Target: a DksA C4-type domain-containing protein from Chloroflexota.

Target sequence: MGRWLSAEQVRAVAAVMRLFVEDDLANGVSPTRGLWCDACERVRPAPGFIRYEQRQVCNACATEYEIQRARGLVRSIKEYLTAIRARRNAERP

Starting minibinder: MTIEEIKELIKKRLSEVKTDEEAKKVMIELADEIEKEYPDDSPEVKLIIYLLKFVAKHMRRPLPGIDLIINIVGFFDEEFLKKIEEFIKKRQ

Structure prediction before any mutation:
């Protein structure tokens, strides 16, 4: 899986991720319900959460991860989480 | 096999499924079958394979009918991409 996605194809991955949000909404998942996101470490709206093994990740973070994975920039959810935590730590005052 | 033949194969195989578990299995089988039978490294075909596997792994309830699957297969239709982009813009 090399770096084969065009910008249009990246938007298409994001669009599929948004369909998971819409599927949750259509099936009664409340947009005001919050769940803890293991990636951004915040409470986030529940629709579109994706579970990766023992981790739950909000739709926004899962979208970023899947785009990076499709481009070959990260290979696993663990690798993605390590990278974003390192970036967050470097950005702390 | 052409892209249009791939799309029709997906529609045909998925229209015959009756349960979520059957749909997941068929999506994985289709992804593997397409990867084997279409050795060209077309980015479009690679994306179809990727999306089939992603949906199969993460779907969590009966898809809202066949429409979600048709949207995935229609993904490379210019009109479909336009509709998805409009949908994303409305959520901003």
């Amino acid at each position: 899986m090399g770096r084969w996605l065009s910008a249009e194809q990246v938007r298409a991955v994001a669009a599929v991720m948004r369909l998971f949000v819409e599927d949750d909404l259509a099936n009664g998942v409340s947009p005001t319900r919050g769940l803890w996101c293991d990636a951004c470490e915040r409470v986030r709206p529940a629709p579109g959460f994706i579970r990766y093994e023992q981790r739950q990740v909000c739709n926004a973070c899962a979208t970023e991860y899947e785009i990076q994975r499709a481009r070959g920039l990260v290979r696993s959810i663990k690798e993605y989480l390590t990278a974003i935590r390192a970036r967050r730590n470097a950005e702390r005052p | 096999m052409t892209i249009e033949e791939i799309k029709e194969l997906i529609k045909k195989r998925l229209s015959e499924v009756k349960t979520d578990e059957e749909a997941k299995k068929v999506m994985i089988e289709l992804a593997d079958e397409i990867e084997k039978e279409y050795p060209d490294d077309s980015p479009e075909v690679k994306l179809i394979i990727y999306l089939l596997k992603f949906v199969a792994k993460h779907m969590r309830r009966p898809l809202p009918g066949i429409d979600l699957i048709i949207n995935i297969v229609g993904f490379f239709d210019e009109e479909f991409l336009k509709k998805i982009e409009e949908f994303i813009k409305k959520r901003q």

All structures and binding changes here are a computational model's predictions, not measurements.

## Mutant 1

What does P64K do in the binder's fourth helix?

Prediction: The effect is strongly negative. P64 has no steady target contact, yet with lysine the model cannot place the binder confidently. Proline's rigid ring may help shape this stretch of backbone.

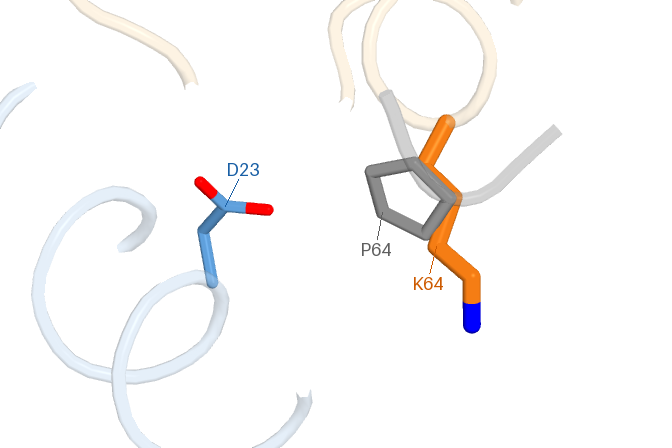
P64K near target D23, with the old side chain gray, the new one orange and target residues blue. Throughout, dashed lines are the polar contacts of just the one model drawn; the description keeps to bonds found in a majority of the models.

## Mutant 2

How does R61Q, in a binder loop, fare?

Prediction: The mutant is less likely to bind. R61 forms salt bridges with target D23 and D24 and rests against N27. Neutral glutamine keeps none of this, suggesting that the acidic patch favors a positive partner.

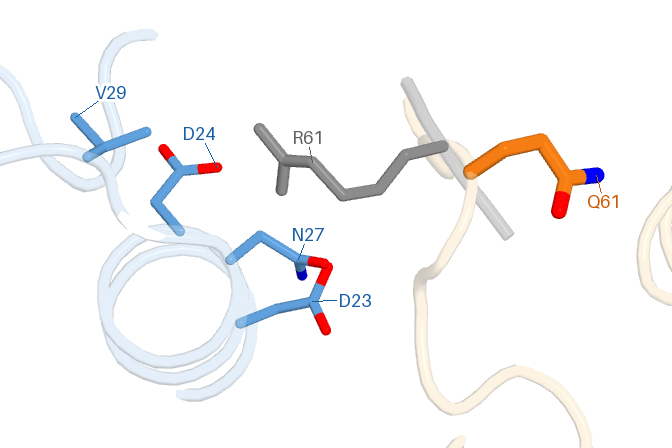
R61Q with target D23, D24, N27 and V29.

## Mutant 3

What about a negative charge at position 64, with P64E?

Prediction: Binding becomes far less likely, and again no reliable pose emerges. Since opposite charges fare alike, losing proline is the likelier cause.

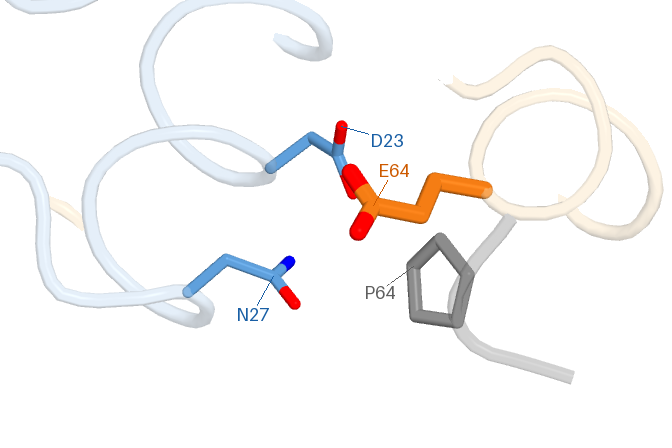
P64E overlaid on the working design's pose, near target D23 and N27.

## Mutant 4

What happens with L68E, also in helix 4?

Prediction: There is essentially no change. Neither leucine nor glutamate touches the target steadily here, though binder I69 picks up target L19. The starting sequence remains the working design.

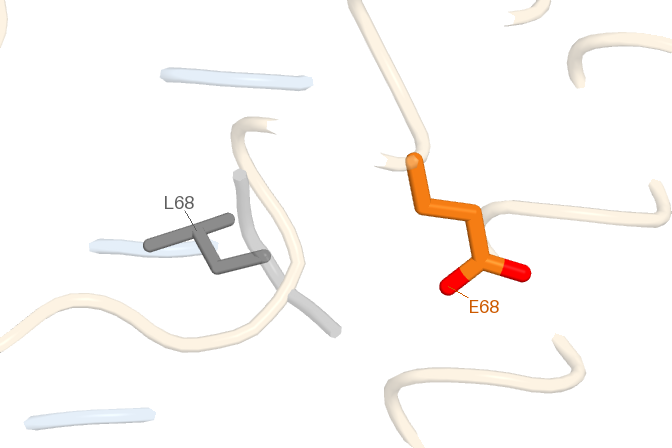
L68E, old binder overlaid on the new pose, with no target residue close enough to draw.

## Mutant 5

How do K46Q in helix 3 and R60E in the following loop fare together?

Prediction: The effect is large and negative, with no dependable pose. K46 makes no steady contact, whereas R60 forms a salt bridge with target D24 and a hydrogen bond to the F49 backbone. Repulsion between glutamate and D24 is plausible, but neither substitution is isolated.

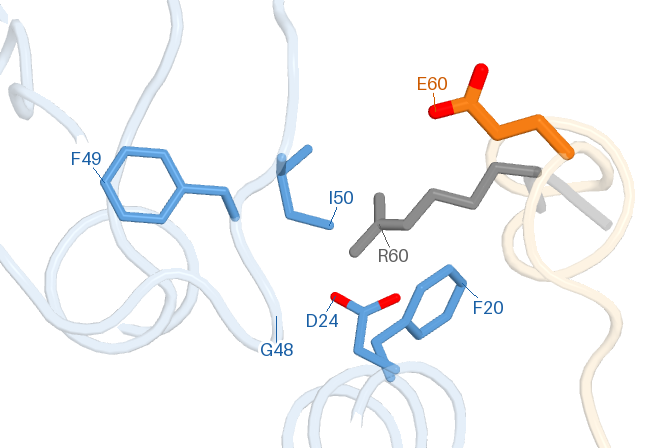
R60E overlaid on the working design's pose, with target F20, D24 and F49.

## Mutant 6

And V55I in helix 3, paired with R60S?

Prediction: This mutant is much less likely to bind, and its placement is uncertain. V55 only grazes target V16 and F20. Short, neutral serine cannot replace R60's salt bridge, although the bulkier isoleucine may also matter.

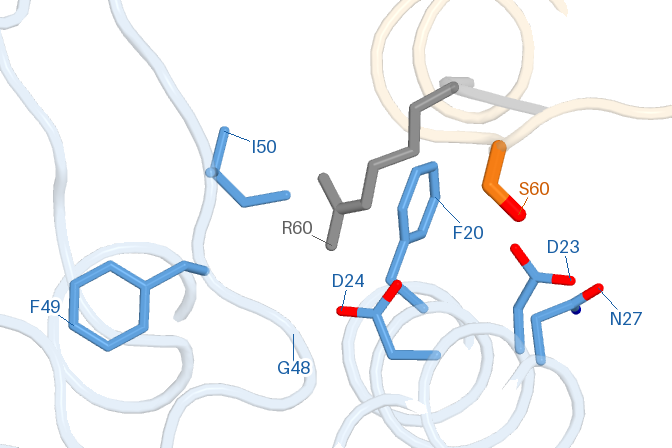
R60S overlaid on the working design's pose, with target D23, D24 and F49.

## Mutant 7

What comes of combining H58F and R61K?

Prediction: The effect is sharply negative, leaving no trustworthy pose. Binder H58, in helix 3, sits against target F20, I50 and Y52. Phenylalanine may fit there poorly, or lysine, despite its charge, may not reproduce R61's contacts.

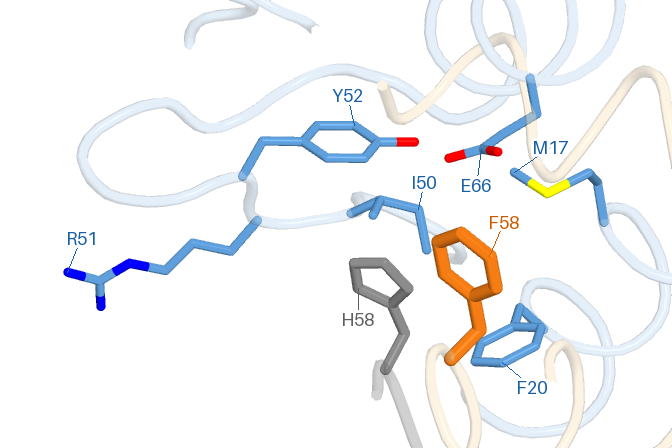
H58F overlaid on the working design's pose, with target F20, I50 and Y52.

## Mutant 8

What do Y50W in helix 3 and L81E in helix 5 do?

Prediction: By the model, the binder is far more likely to bind. Binder Y50 hydrogen-bonds to target E66 and leans on R69 and A70. Tryptophan keeps a hydrogen bond to E66 but lies against V13, V16 and M17, a nonpolar surface that should suit its broad ring. Binder L81 touches target E8, while its replacement glutamate brushes the oppositely charged R11 and R18.

Elsewhere, binder M59 gains target L19 and F20, and binder R61 loses its salt bridge to D23. Neither substitution can take sole credit, and both enter the working design.

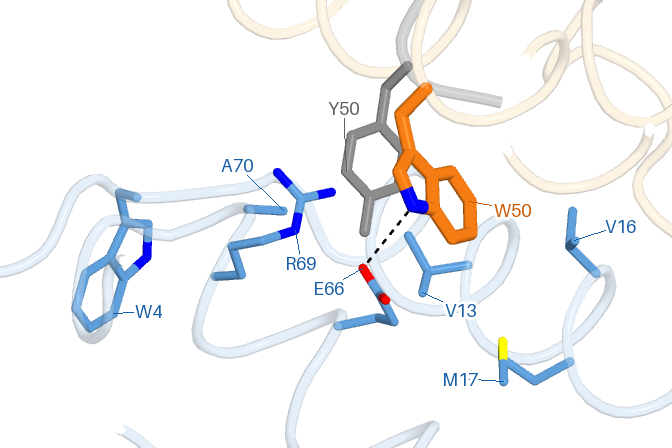
Y50W with target V13, V16, M17, E66, R69 and A70.

## Mutant 9

How does the new working design respond to M59T and I84Q?

Prediction: The effect is negative. Loop residue M59 nestles against target L19, F20 and D23, while threonine only skims F20. In helix 5, glutamine loses I84's contact with target A15. Either loss of nonpolar packing could be responsible.

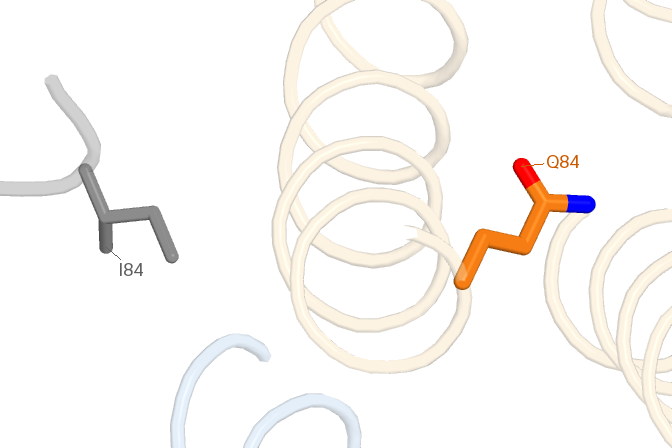
I84Q, old binder overlaid on the new pose, with no target residue close enough to draw.

## Mutant 10

What does removing a side chain with K46G do?

Prediction: Binding is about as likely as before. Neither residue holds a target contact, so the lysine appears dispensable. The substitution is not carried forward.

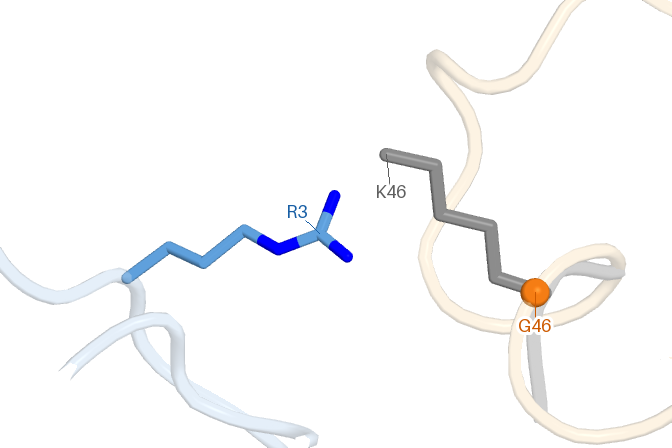
K46G near target R3.

## Mutant 11

What happens with L68V?

Prediction: The model rates binding less likely. Binder L68 now rests on target L19, and the shorter valine loses that contact. This may explain why the position matters here but tolerated glutamate earlier, when it had no contact to lose.

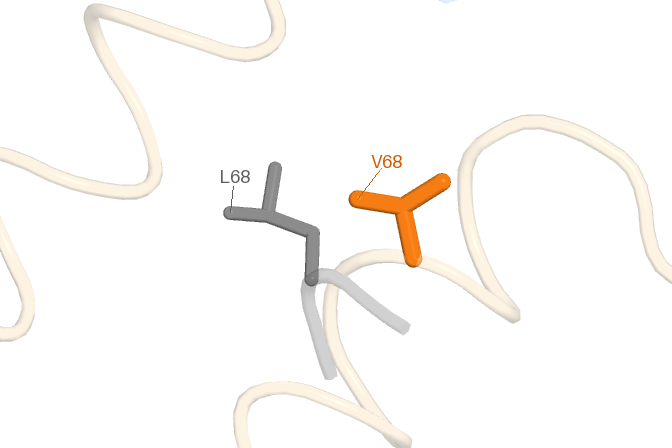
L68V, old binder overlaid on the new pose, with no target residue close enough to draw.

## Mutant 12

How does the loop substitution F75L fare?

Prediction: The effect is neutral. Leucine gives up F75's contact with target A12, while binder L47 gains one with target L5. The A12 contact seems expendable, but the working design keeps F75.

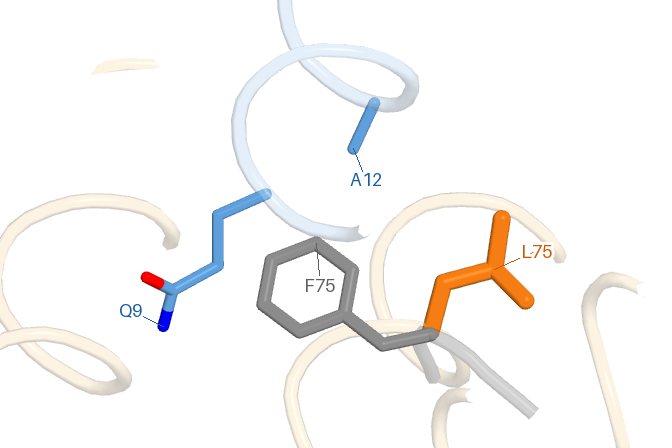
F75L with target Q9 and A12.

## Mutant 13

What follows from M59F together with E85A?

Prediction: Binding is much less likely. Phenylalanine keeps target F20 and D23 but loses L19, and alanine removes E85's faint contact from helix 5 to target R18. Binder R60 also slips off D23 and N27. A rigid ring may disturb the loop, though E85A could contribute.

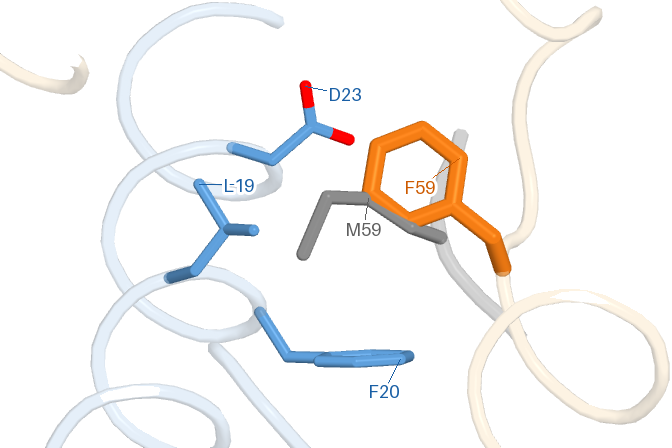
M59F with target L19, F20 and D23.

## Mutant 14

What does M59K do on its own?

Prediction: Its effect is negative. Lysine keeps target F20 and adds salt bridges to D23 and D24, but loses L19. Binder L51 and H58 also lose target V16 and F20, respectively. Every replacement for M59 has dropped L19, suggesting that methionine's flexible, nonpolar fit matters more than added charge.

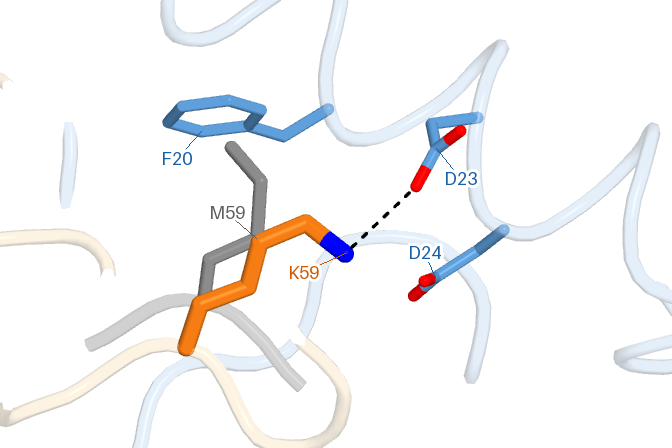
M59K, old binder overlaid on the new pose, with target F20, D23 and D24.

## Mutant 15

And a charge at position 75, with F75R?

Prediction: The mutant is less likely to bind. Arginine loses target A12, but so did leucine, so contacts do not explain the difference. The binder may simply prefer a nonpolar residue here.

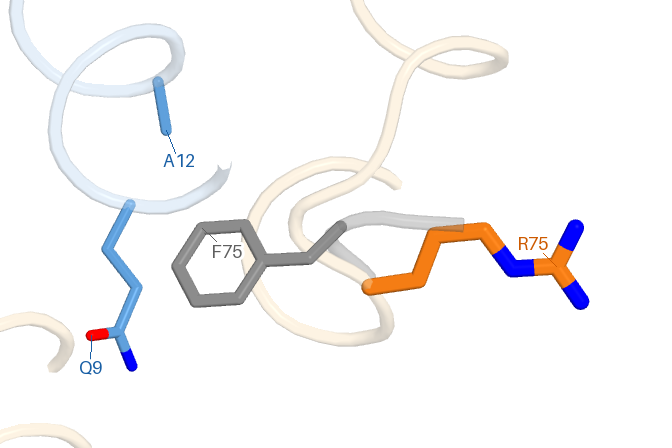
F75R with target Q9 and A12.

## Mutant 16

How do R60Q and, in helix 4, I72V fare?

Prediction: The effect is heavily negative. Valine preserves I72's contact with target V16. Glutamine retains R60's backbone hydrogen bond to target D23 and its contact with N27, but loses the D24 salt bridge and the packing against D23. Lost charge would fit the other R60 mutants, though each carries a second substitution.

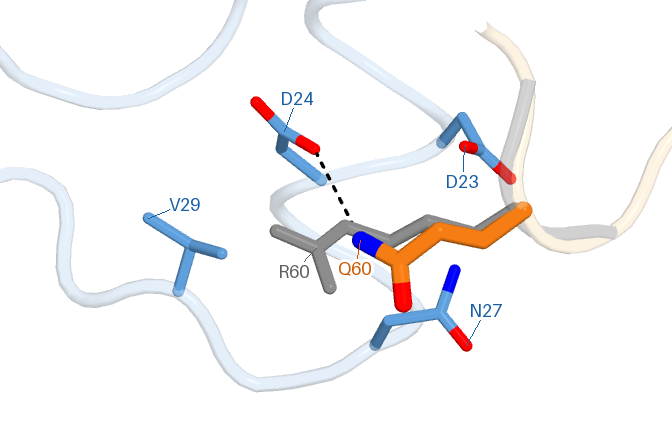
R60Q with target D23, D24, N27 and V29.

## Mutant 17

What about M59Q with R61K?

Prediction: The chance of binding falls steeply. Glutamine keeps just a glancing contact with target F20, losing L19 and D23. Lysine still touches target N27 but lacks R61's backbone hydrogen bond to D23, and binder R60 loses contacts too. The loop appears to loosen, through either substitution or both.

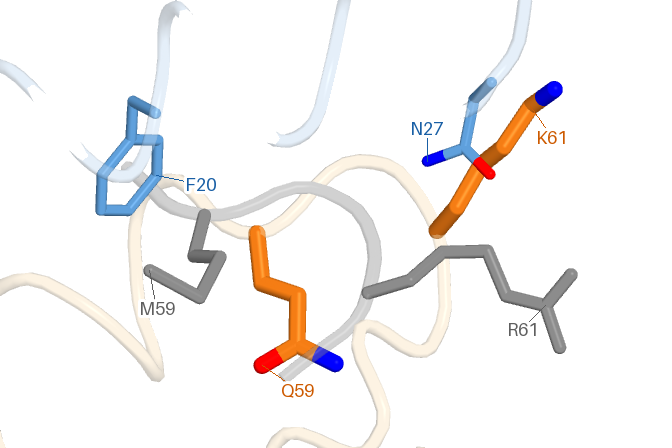
R61K and M59Q, old binder overlaid on the new pose, with target F20 and N27.

## Mutant 18

What does the charge reversal E85R do?

Prediction: The effect is negative. E85 lightly touches target R18, whereas arginine makes no steady contact, perhaps because like charges repel. Binder R60 again loses target D23 and N27.

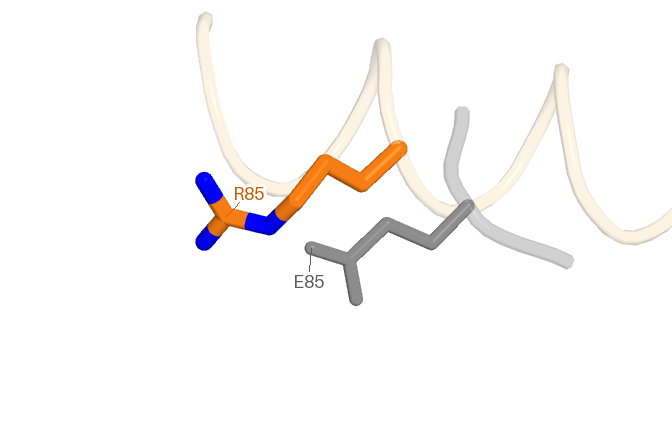
E85R, old binder overlaid on the new pose, with no target residue close enough to draw.

## Mutant 19

What happens with G65Y in helix 4?

Prediction: By the model, binding is more likely. Glycine makes no steady contact, while tyrosine lies against target D23 and hydrogen-bonds to its backbone. That added reach seems to outweigh binder I72 losing target V16, and G65Y joins the working design.

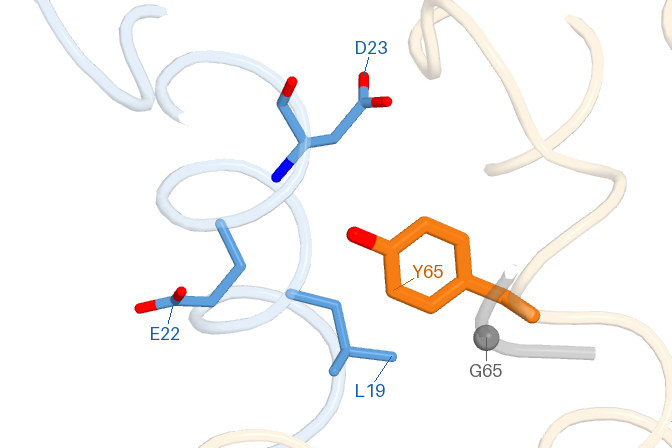
G65Y with target L19, E22 and D23.

## The final design

The best design carries Y50W, G65Y and L81E. It has a confidently modelled interface and is predicted to be far more likely to bind than the start.

Final sequence: MTIEEIKELIKKRLSEVKTDEEAKKVMIELADEIEKEYPDDSPEVKLIIWLLKFVAKHMRRPLPYIDLIINIVGFFDEEFEKKIEEFIKKRQ

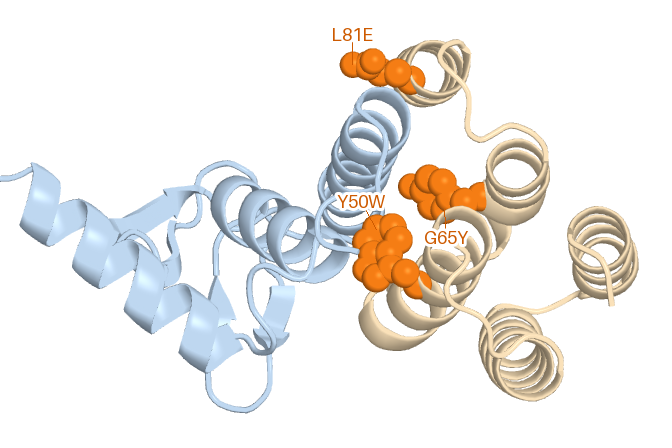
The final complex, target pale blue and binder pale orange, with side chains that differ from the start as orange spheres.

## What this target wants

The predictions favor nonpolar cover for the target helix bearing V13, V16, M17, L19 and F20. Binder W50, L51, F54, H58, M59, L68 and I84 supply much of it, with W50 also hydrogen-bonding to target E66. Flexible methionine is preferred at 59 and leucine at 68.

Around that core, the model favors arginines at binder 60 and 61 beside target D23, D24 and N27, and tyrosine at 65 to reach D23's backbone. Binder E81 and E85 form salt bridges with target R11 and R18 in the final pose, though the benefit of E81 was never separated from that of W50.

The predictions argue against replacing binder P64 with a charged residue, removing the loop's arginines, shortening L68, or putting a positive charge at 59, 75 or 85.